Student: The target is an HPt domain-containing protein from Gammaproteobacteria bacterium RIFCSPLOWO2_02_FULL_56_15.

Target sequence: MSNSKIPVTIDIDLEDLIPGFLTNRGKDLGTLRNALECSDFPVMQSIGHSLKGVGGGYGFDRMSEIGAAIENAARIKNVEQLKELIENYSDYLTRVEVRFE

Starting antibody Fv: VH: QVQLKESGPGLVAPSQSLSITCTVSGFSLTIAAVHWVRQPPGKGLEWLGVISISGRTKYNSALMSRVSISKDNSKSQVFLKMKSLQTDDTAMYYCARDSPGEDDGLPGMAYWGQGTSVTVSS VL: QAVVTQESALTTSPGETVTLTCRSSTGAVTEGKRANWVQEKPDHLFTGLIGGTSNRLPGVPARFSGSLIGDKAALTITGAQTEDEAIYFCALAINKDWVFGGGTKLTVL

A model of the two together, with the target as the first chain:
Amino acid sequence: MSNSKIPVTIDIDLEDLIPGFLTNRGKDLGTLRNALECSDFPVMQSIGHSLKGVGGGYGFDRMSEIGAAIENAARIKNVEQLKELIENYSDYLTRVEVRFE
Amino acid sequence: QVQLKESGPGLVAPSQSLSITCTVSGFSLTIAAVHWVRQPPGKGLEWLGVISISGRTKYNSALMSRVSISKDNSKSQVFLKMKSLQTDDTAMYYCARDSPGEDDGLPGMAYWGQGTSVTVSS
Amino acid sequence: QAVVTQESALTTSPGETVTLTCRSSTGAVTEGKRANWVQEKPDHLFTGLIGGTSNRLPGVPARFSGSLIGDKAALTITGAQTEDEAIYFCALAINKDWVFGGGTKLTVL
Repeated sequence: MSNSKIPVTIDIDLEDLIPGFLTNRGKDLGTLRNALECSDFPVMQSIGHSLKGVGGGYGFDRMSEIGAAIENAARIKNVEQLKELIENYSDYLTRVEVRFE
Repeated sequence: QVQLKESGPGLVAPSQSLSITCTVSGFSLTIAAVHWVRQPPGKGLEWLGVISISGRTKYNSALMSRVSISKDNSKSQVFLKMKSLQTDDTAMYYCARDSPGEDDGLPGMAYWGQGTSVTVSS
Repeated sequence: QAVVTQESALTTSPGETVTLTCRSSTGAVTEGKRANWVQEKPDHLFTGLIGGTSNRLPGVPARFSGSLIGDKAALTITGAQTEDEAIYFCALAINKDWVFGGGTKLTVL
């Protein structure tokens, strides 16, 4: 069991947006899990693309990398890779700790 | 309607200090960050700094020793102070409000004041 | 010191699609540079168009869109209008600073 946190430093002009952003990222996780169960690859590809963009823009670099990987795995319909990536995303969301500069 | 209006001294002597006030209306300073930007005559834009909703500040690295930004939420005012002015500080000075993104959209400098002219001359 | 470079001038015609670009001297323009696009009309009337690379700001017509193309940020005007004649600045978040480009003068003939 890992108790380590993943620190993420975010620009001060974004501080008021972070609580809502992270809430929506949790909703995305739920949607990804349901889409995997239903073999809805277009939905997983779309969410992966979105995570890549908004993750990068807010400064969540690992989220952006995971999003890009989900997008690619969904495009090629690699179910085993998608299972692993969605759990990596879940773990990341649990461990992220936001700091502002 | 969202409005920002700058008010400053117009003319300042070299080596003196500048104080400009940005008065806002149509929104609260508790919901949006405010940037300061200047434009020297015939030139492009130069960012001076930003003050966040919580009052944290960040400044242009080249100017940070001379620039200070503060605000008074109850008066709907944001303040720019610069010290040690020289003739190349002559510019139009603007305040600009960040607009929060819809849903997950990142903010941008959506609303600008009309600007105030500052001339530094002996 | 980072330099942000834009085309100095572009000409288009009503109804045409035109793309303005924004390049950083420090490397590729990524989502993390949160590209902003700002329009300047006479007399010193500034309006924000795009934040965070692609987020259209309130009241901005749908013909304006932001994106990344290769290593650059881009502003695309799909179906340009005569009132789009203006100067367009981009700004990038680089090393704790917002850095503006020199601006692109767009002429619509």

Tutor: Every structure and outcome here is a computed prediction, not a laboratory measurement.

Student: The first trial makes H:Ser52→Ala, L:Gly32→Ala and L:Arg34→Asn (heavy and light chains are numbered sequentially; target residues have no prefix). H:Ser52 touches Ile12 and hydrogen-bonds to Glu15, L:Gly32 grazes Gly56 and Gly57, and L:Arg34 forms salt bridges with Asp11 and Asp13. What is the consequence for binding?

Tutor: Greatly reduced predicted binding, so the starting design remains the parent, our running best. The variant cannot be placed reliably on the target. Lost polar contacts may be responsible, but the three mutations cannot be separated here.

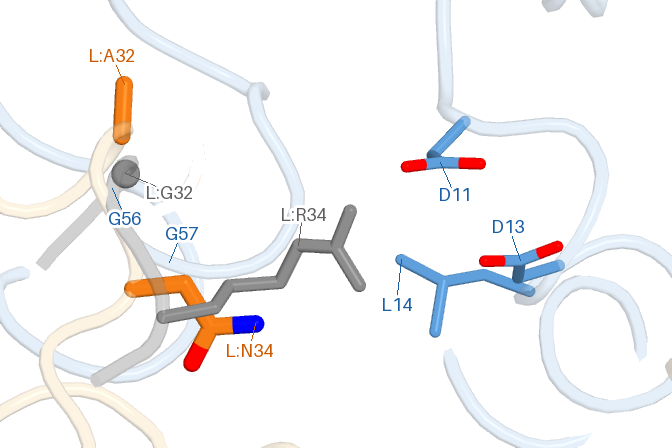
L:Arg34→Asn and L:Gly32→Ala near Asp11, Asp13, Gly56 and Gly57, with old side chains gray, new ones orange and target residues blue. In every panel, a dashed line is a polar contact in that particular model; the text counts only contacts that most of the models share.

Student: Besides its salt bridges, L:Arg34 rests against Leu14 and Gly57. Does L:Arg34→Ala alone make a better binder?

Tutor: No, a far worse one is predicted, with no dependable bound arrangement. Alanine has neither the reach nor the charge to pair with two aspartates, which suggests that this arginine anchors the interface.

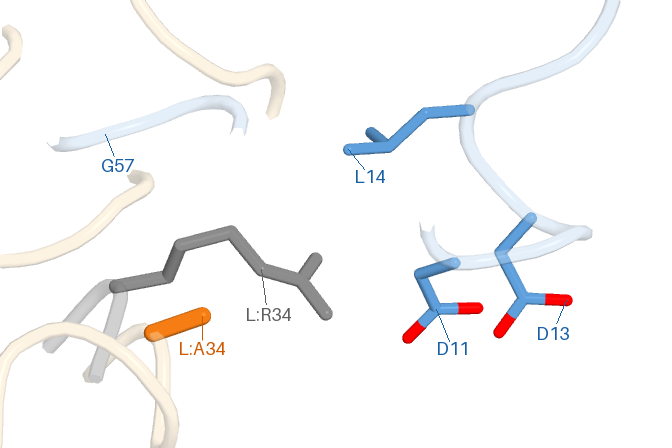
L:Arg34→Ala beside Asp11, Asp13, Leu14 and Gly57.

Student: Next come H:Arg56→Thr, H:Gly105→Lys and H:Leu106→Arg. H:Arg56 lies against Ile12, H:Gly105 brushes Tyr58, and H:Leu106 nestles among Leu14, Gly57 and Tyr58. Is affinity gained or lost?

Tutor: Much of the predicted affinity is lost, and the new contacts are too uncertain to describe. Putting two positive side chains by a largely nonpolar patch could be costly, though the threonine may also contribute.

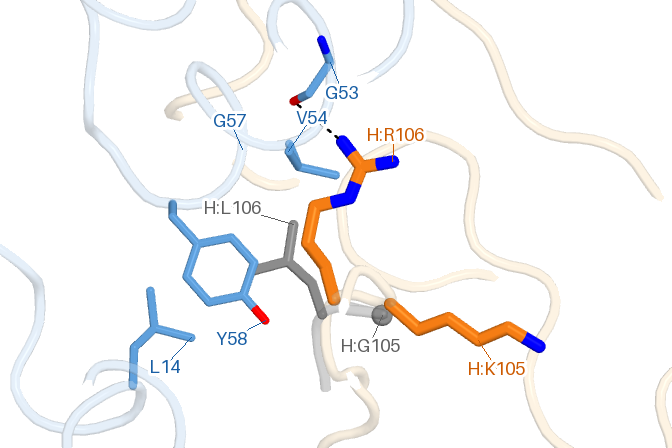
H:Leu106→Arg and H:Gly105→Lys with Leu14, Gly57 and Tyr58.

Student: L:Arg34→Phe puts an aromatic ring where arginine pairs with Asp11 and Asp13. Summarise the effect on binding.

Tutor: Computed binding is sharply reduced, with no trustworthy placement. Bulk apparently cannot stand in for positive charge beside these carboxylates.

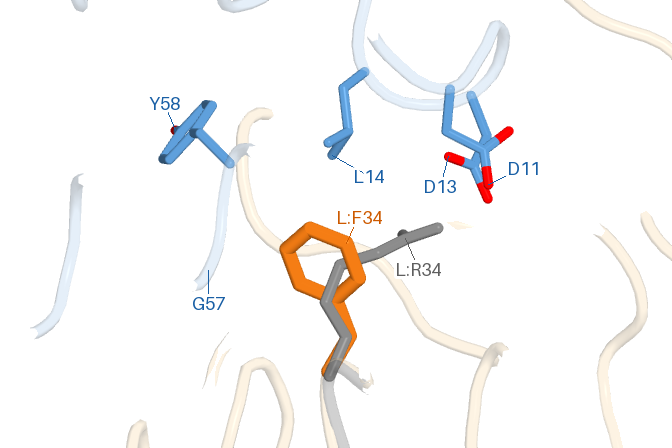
L:Arg34→Phe laid onto the parent's pose, with Asp11, Asp13, Leu14, Gly57 and Tyr58.

Student: Now take H:Ile53→His, H:Asp98→Gly and L:Trp98→Arg. H:Ile53 touches Asp16, H:Asp98 sits near the like-charged Asp13, and L:Trp98 just reaches Asp13. Is this a better binder?

Tutor: Yes, it is predicted to be, and it becomes the parent. H:His53 meets both Glu15 and Asp16, and H:Ser52 adds packing against Glu15. H:Gly98 makes no lasting contact, while L:Arg98 only skims Asp13. Less charge repulsion and a more polar residue facing the acids are plausible reasons, but no mutation earns the credit alone.

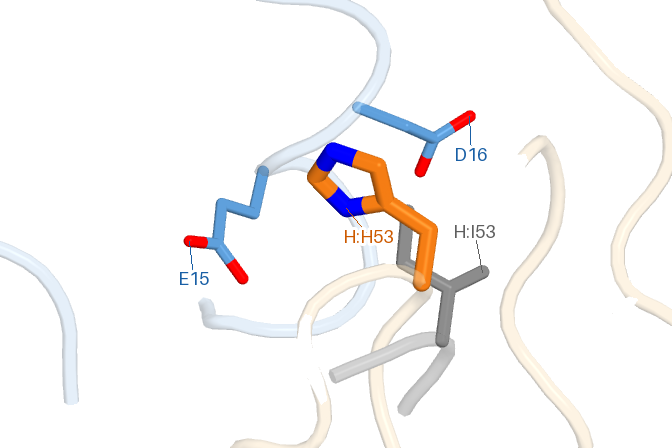
H:Ile53→His next to Glu15 and Asp16.

Student: H:Gly98→Asn adds a side chain where glycine has no steady hold on the target. Tell me whether it gains or loses affinity.

Tutor: It gains predicted affinity and is carried forward. H:Asn98 hydrogen-bonds to the backbone of Asp13, and L:Arg98 now forms a salt bridge with that residue. A neutral amide probably suits this spot because it can donate a hydrogen bond without the original aspartate's repulsion.

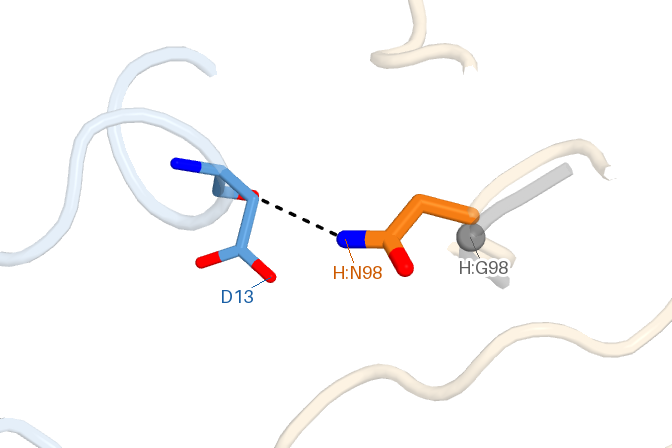
H:Gly98→Asn beside Asp13.

Student: Consider H:Ser52→Lys, H:Asp104→Trp and L:Arg34→Gln. The serine contacts Ile12 and Glu15, the aspartate hydrogen-bonds to Asn24 and pairs with Arg25, and the arginine bridges Asp11 and Asp13. What happens to binding?

Tutor: Modelled binding falls steeply, and no reliable complex emerges. Judging by the single replacements, losing L:Arg34 could be enough, so this says little about the other two mutations.

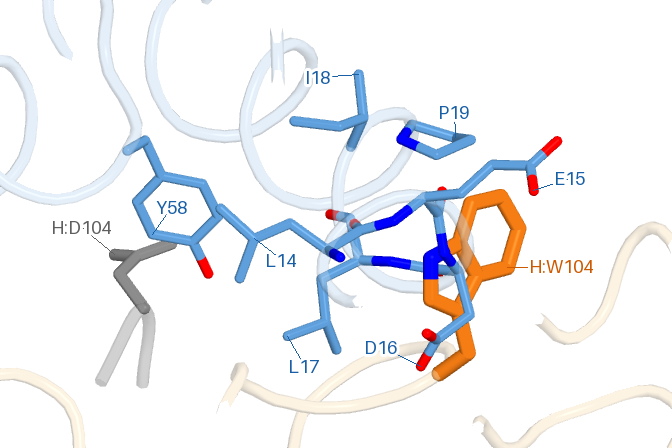
H:Asp104→Trp laid onto the parent's pose, with Leu14 through Pro19 and Tyr58.

Student: The next trial combines H:Lys58→Gln, H:Leu106→Ile and L:Glu31→Val. The lysine pairs with Asp11 and touches Ile12 and Glu101. The leucine contacts Leu14, Gly57 and Tyr58, and the glutamate grazes Gly53, Gly56 and Gly57. Does the binder improve?

Tutor: Yes, in the prediction it does, making this the new parent. L:Val31 settles against Gly56 and Gly57, H:Gln58 keeps only Ile12, and H:Ile106 merely brushes Leu17. H:Asp103 and H:Gly105 gain backbone hydrogen bonds with Asn24 and Tyr58, respectively. H:Asn98 switches its bond from Asp13 to Asp16, and L:Arg34 loses packing against Asp11 but keeps the salt bridge.

Glycines leave a helix surface exposed, which valine may cover better than glutamate does. The new backbone bonds may help too, but the individual contributions are unresolved.

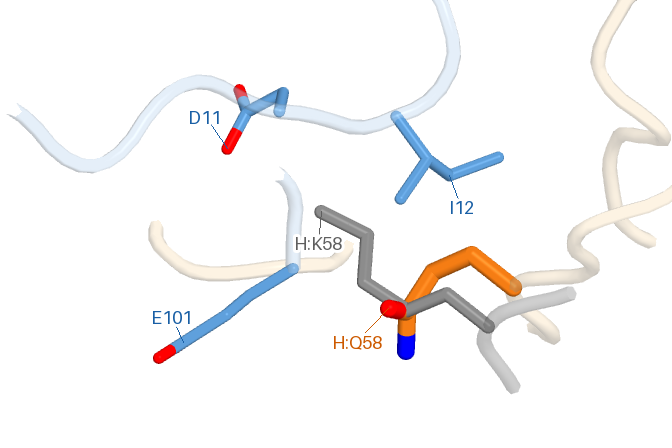
H:Lys58→Gln with Asp11, Ile12 and Glu101.

Student: L:Gly32→Ala now comes alone, at a position lightly touching Gly56 and Gly57. Does affinity rise or fall?

Tutor: Neither; predicted affinity is about unchanged, and the parent stays. Alanine makes the same faint contacts, so its methyl group seems tolerated. That makes it an unlikely culprit in the first trial.

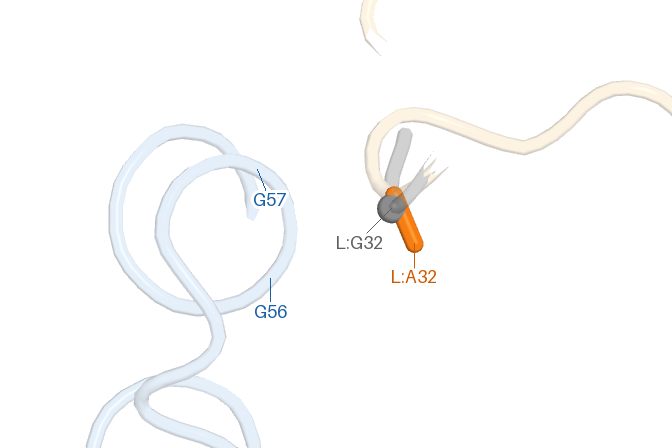
L:Gly32→Ala near Gly56 and Gly57.

Student: H:Pro107 sits against Leu14 and Leu17. Summarise the consequence of H:Pro107→Val.

Tutor: Reduced binding is predicted. Valine makes no persistent contact. The H:Asn98 bond returns from Asp16 to Asp13, and H:Asp103 loses Asn24, although H:Asp104 and H:Ile106 pick up Tyr58. Proline's ring may both fit the leucines and hold the loop in shape.

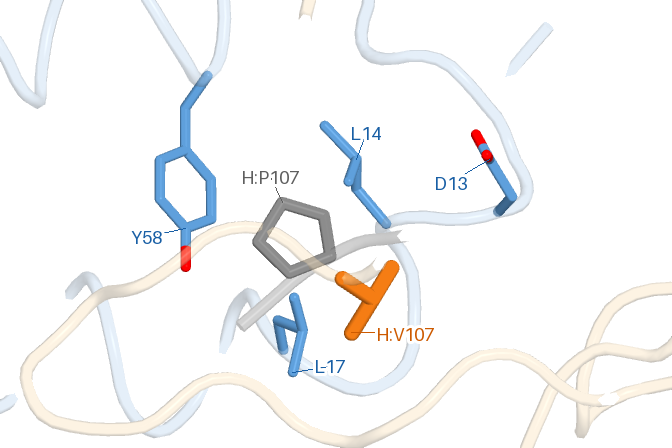
H:Pro107→Val with Asp13, Leu14, Leu17 and Tyr58.

Student: H:Ile31 scarcely reaches Asp16. Does H:Ile31→Ser make a better binder?

Tutor: No, its predicted binding is much the same, so isoleucine stays. Serine also just grazes Asp16, suggesting that neither side chain contributes much at this edge.

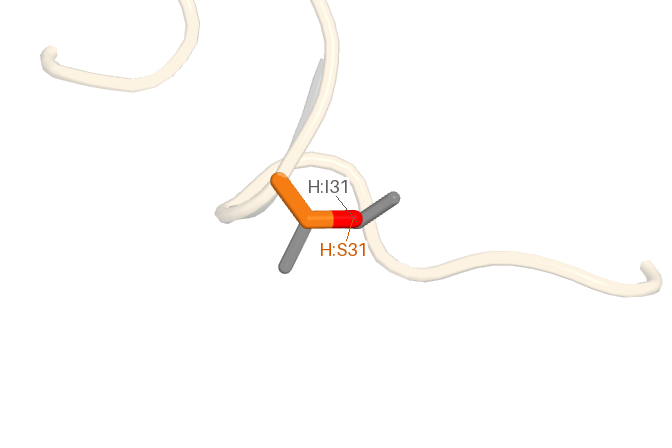
H:Ile31→Ser, with no target residue close enough to be drawn.

Student: H:Pro107→Trp replaces the proline against Leu14 and Leu17 with a much larger ring system. Is affinity gained or lost?

Tutor: A large loss is predicted. Tryptophan finds no stable contact, and the hydrogen bonds of H:Asn98 and H:Asp103 change as they do with valine. Both replacements are hydrophobic, so proline's shape and backbone constraint probably matter. The contacts don't explain why tryptophan costs more.

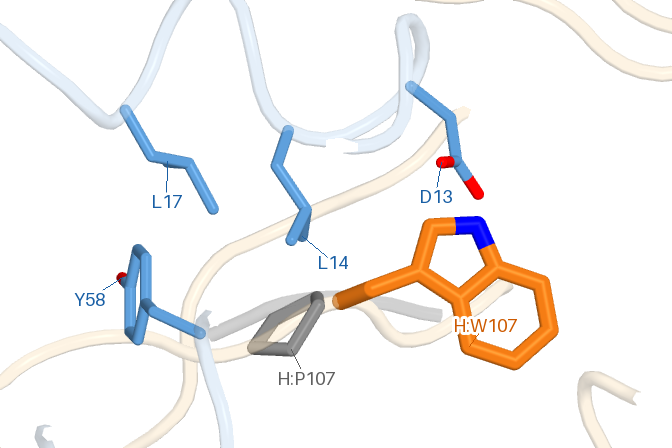
H:Pro107→Trp with Asp13, Leu14, Leu17 and Tyr58.

Student: What do H:Ala33→Gly, H:Asn98→Tyr and L:Arg98→Asn do to binding? H:Ala33 touches Asp13, H:Asn98 bonds to Asp16, and L:Arg98 now pairs with both Asp11 and Asp13.

Tutor: They greatly reduce it in the prediction. H:Tyr98 and L:Asn98 both hydrogen-bond to Asp13, but the two salt bridges disappear, H:Gly33 only brushes Asp16, and H:Asp103 loses Asn24. Some packing is gained elsewhere, so perhaps a disturbed fit around Asp13 outweighs it. No single mutation can be blamed.

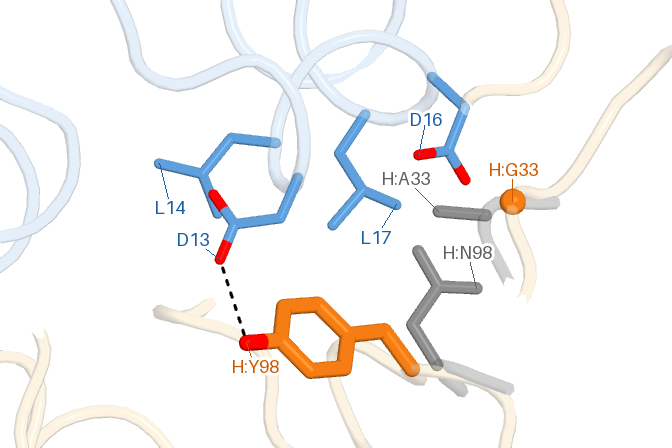
H:Asn98→Tyr and H:Ala33→Gly near Asp13, Leu14, Asp16 and Leu17.

Student: H:Asp104 has a hydrogen bond to Asn24 and a salt bridge with Arg25. Does H:Asp104→Phe improve the binder?

Tutor: No, a worse one is expected. Phenylalanine gives up both interactions for glancing contact with Phe21 and Tyr58. Despite those aromatic neighbors, this position appears better served by a carboxylate.

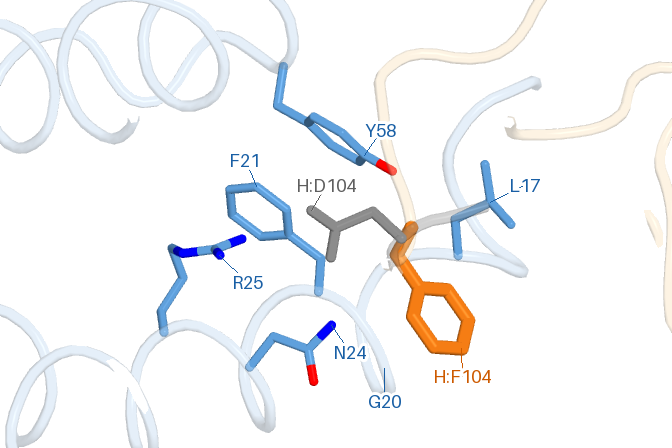
H:Asp104→Phe among Phe21, Asn24, Arg25 and Tyr58.

Student: H:His53→Ile, H:Gln58→Lys and L:Arg98→Trp restore three starting residues. In the parent, histidine contacts Glu15 and Asp16, glutamine touches Ile12, and arginine bridges Asp11 and Asp13. Does the variant gain or lose affinity?

Tutor: It loses predicted affinity. H:Ile53 and H:Lys58 keep the same packing partners, and L:Trp98 hydrogen-bonds to Asp13. L:Arg34 adds a bond to the Gly57 backbone, and L:Lys96 reaches Glu101. The lost salt bridges are the most visible change, but that does not establish them as the cause.

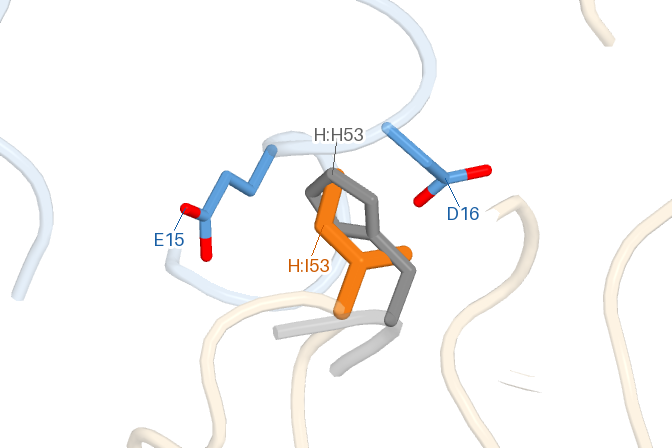
H:His53→Ile beside Glu15 and Asp16.

Student: Then summarise L:Arg98→Trp alone, replacing that partner of Asp11 and Asp13.

Tutor: Essentially unaltered binding is predicted, and the parent is kept. Tryptophan lies against Asp13, L:Lys96 gains Glu101, and H:Ala33 loses Asp13. These salt bridges therefore seem replaceable. The preceding loss more likely involves H:His53→Ile, H:Gln58→Lys or both, though their contacts don't show why.

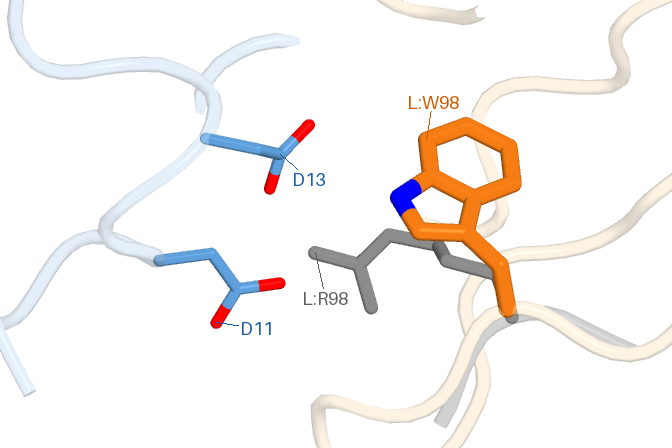
L:Arg98→Trp near Asp11 and Asp13.

Student: Which design is best overall?

Tutor: The one from the eighth trial, predicted to bind far better than the start, with a confidently modelled interface. It carries H:Ile53→His, H:Lys58→Gln, H:Asp98→Asn, H:Leu106→Ile, L:Glu31→Val and L:Trp98→Arg.

Final sequence: VH: QVQLKESGPGLVAPSQSLSITCTVSGFSLTIAAVHWVRQPPGKGLEWLGVISHSGRTQYNSALMSRVSISKDNSKSQVFLKMKSLQTDDTAMYYCARNSPGEDDGIPGMAYWGQGTSVTVSS VL: QAVVTQESALTTSPGETVTLTCRSSTGAVTVGKRANWVQEKPDHLFTGLIGGTSNRLPGVPARFSGSLIGDKAALTITGAQTEDEAIYFCALAINKDRVFGGGTKLTVL

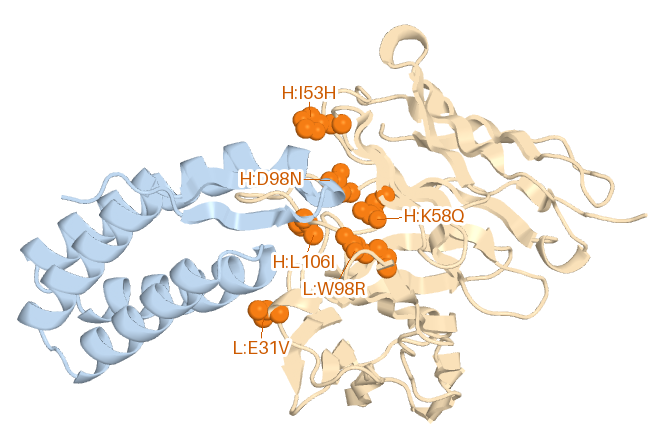
The whole final complex, with the target pale blue, the binder pale orange and side chains that differ from the start as orange spheres.

Student: What does this target want from a binder?

Tutor: The predictions favor well-placed positive charge and hydrogen-bond donors facing Asp11, Asp13, Glu15 and Asp16. L:Arg34 is the clearest requirement, whereas L:Arg98 can give way to tryptophan despite pairing with the same acids. H:Asn98 supplies a helpful neutral amide, and H:Ser52, H:Ser54 and H:Arg56 engage Glu15.

They also favor compact H:Pro107 against Leu14 and Leu17, and negative H:Asp104 beside Asn24 and Arg25. Polar H:His53 and H:Gln58 and nonpolar H:Ile106 and L:Val31 belong to favored combinations, without individual proof. Alanine for L:Gly32 or serine for H:Ile31 makes little difference.

The predictions argue against removing the charge of L:Arg34, replacing H:Pro107 with a larger hydrophobic residue, or trading H:Asp104 for an aromatic ring. More tentatively, they discourage an acid next to Asp13 and positive side chains at H:105 and H:106, by the Leu14 and Tyr58 patch.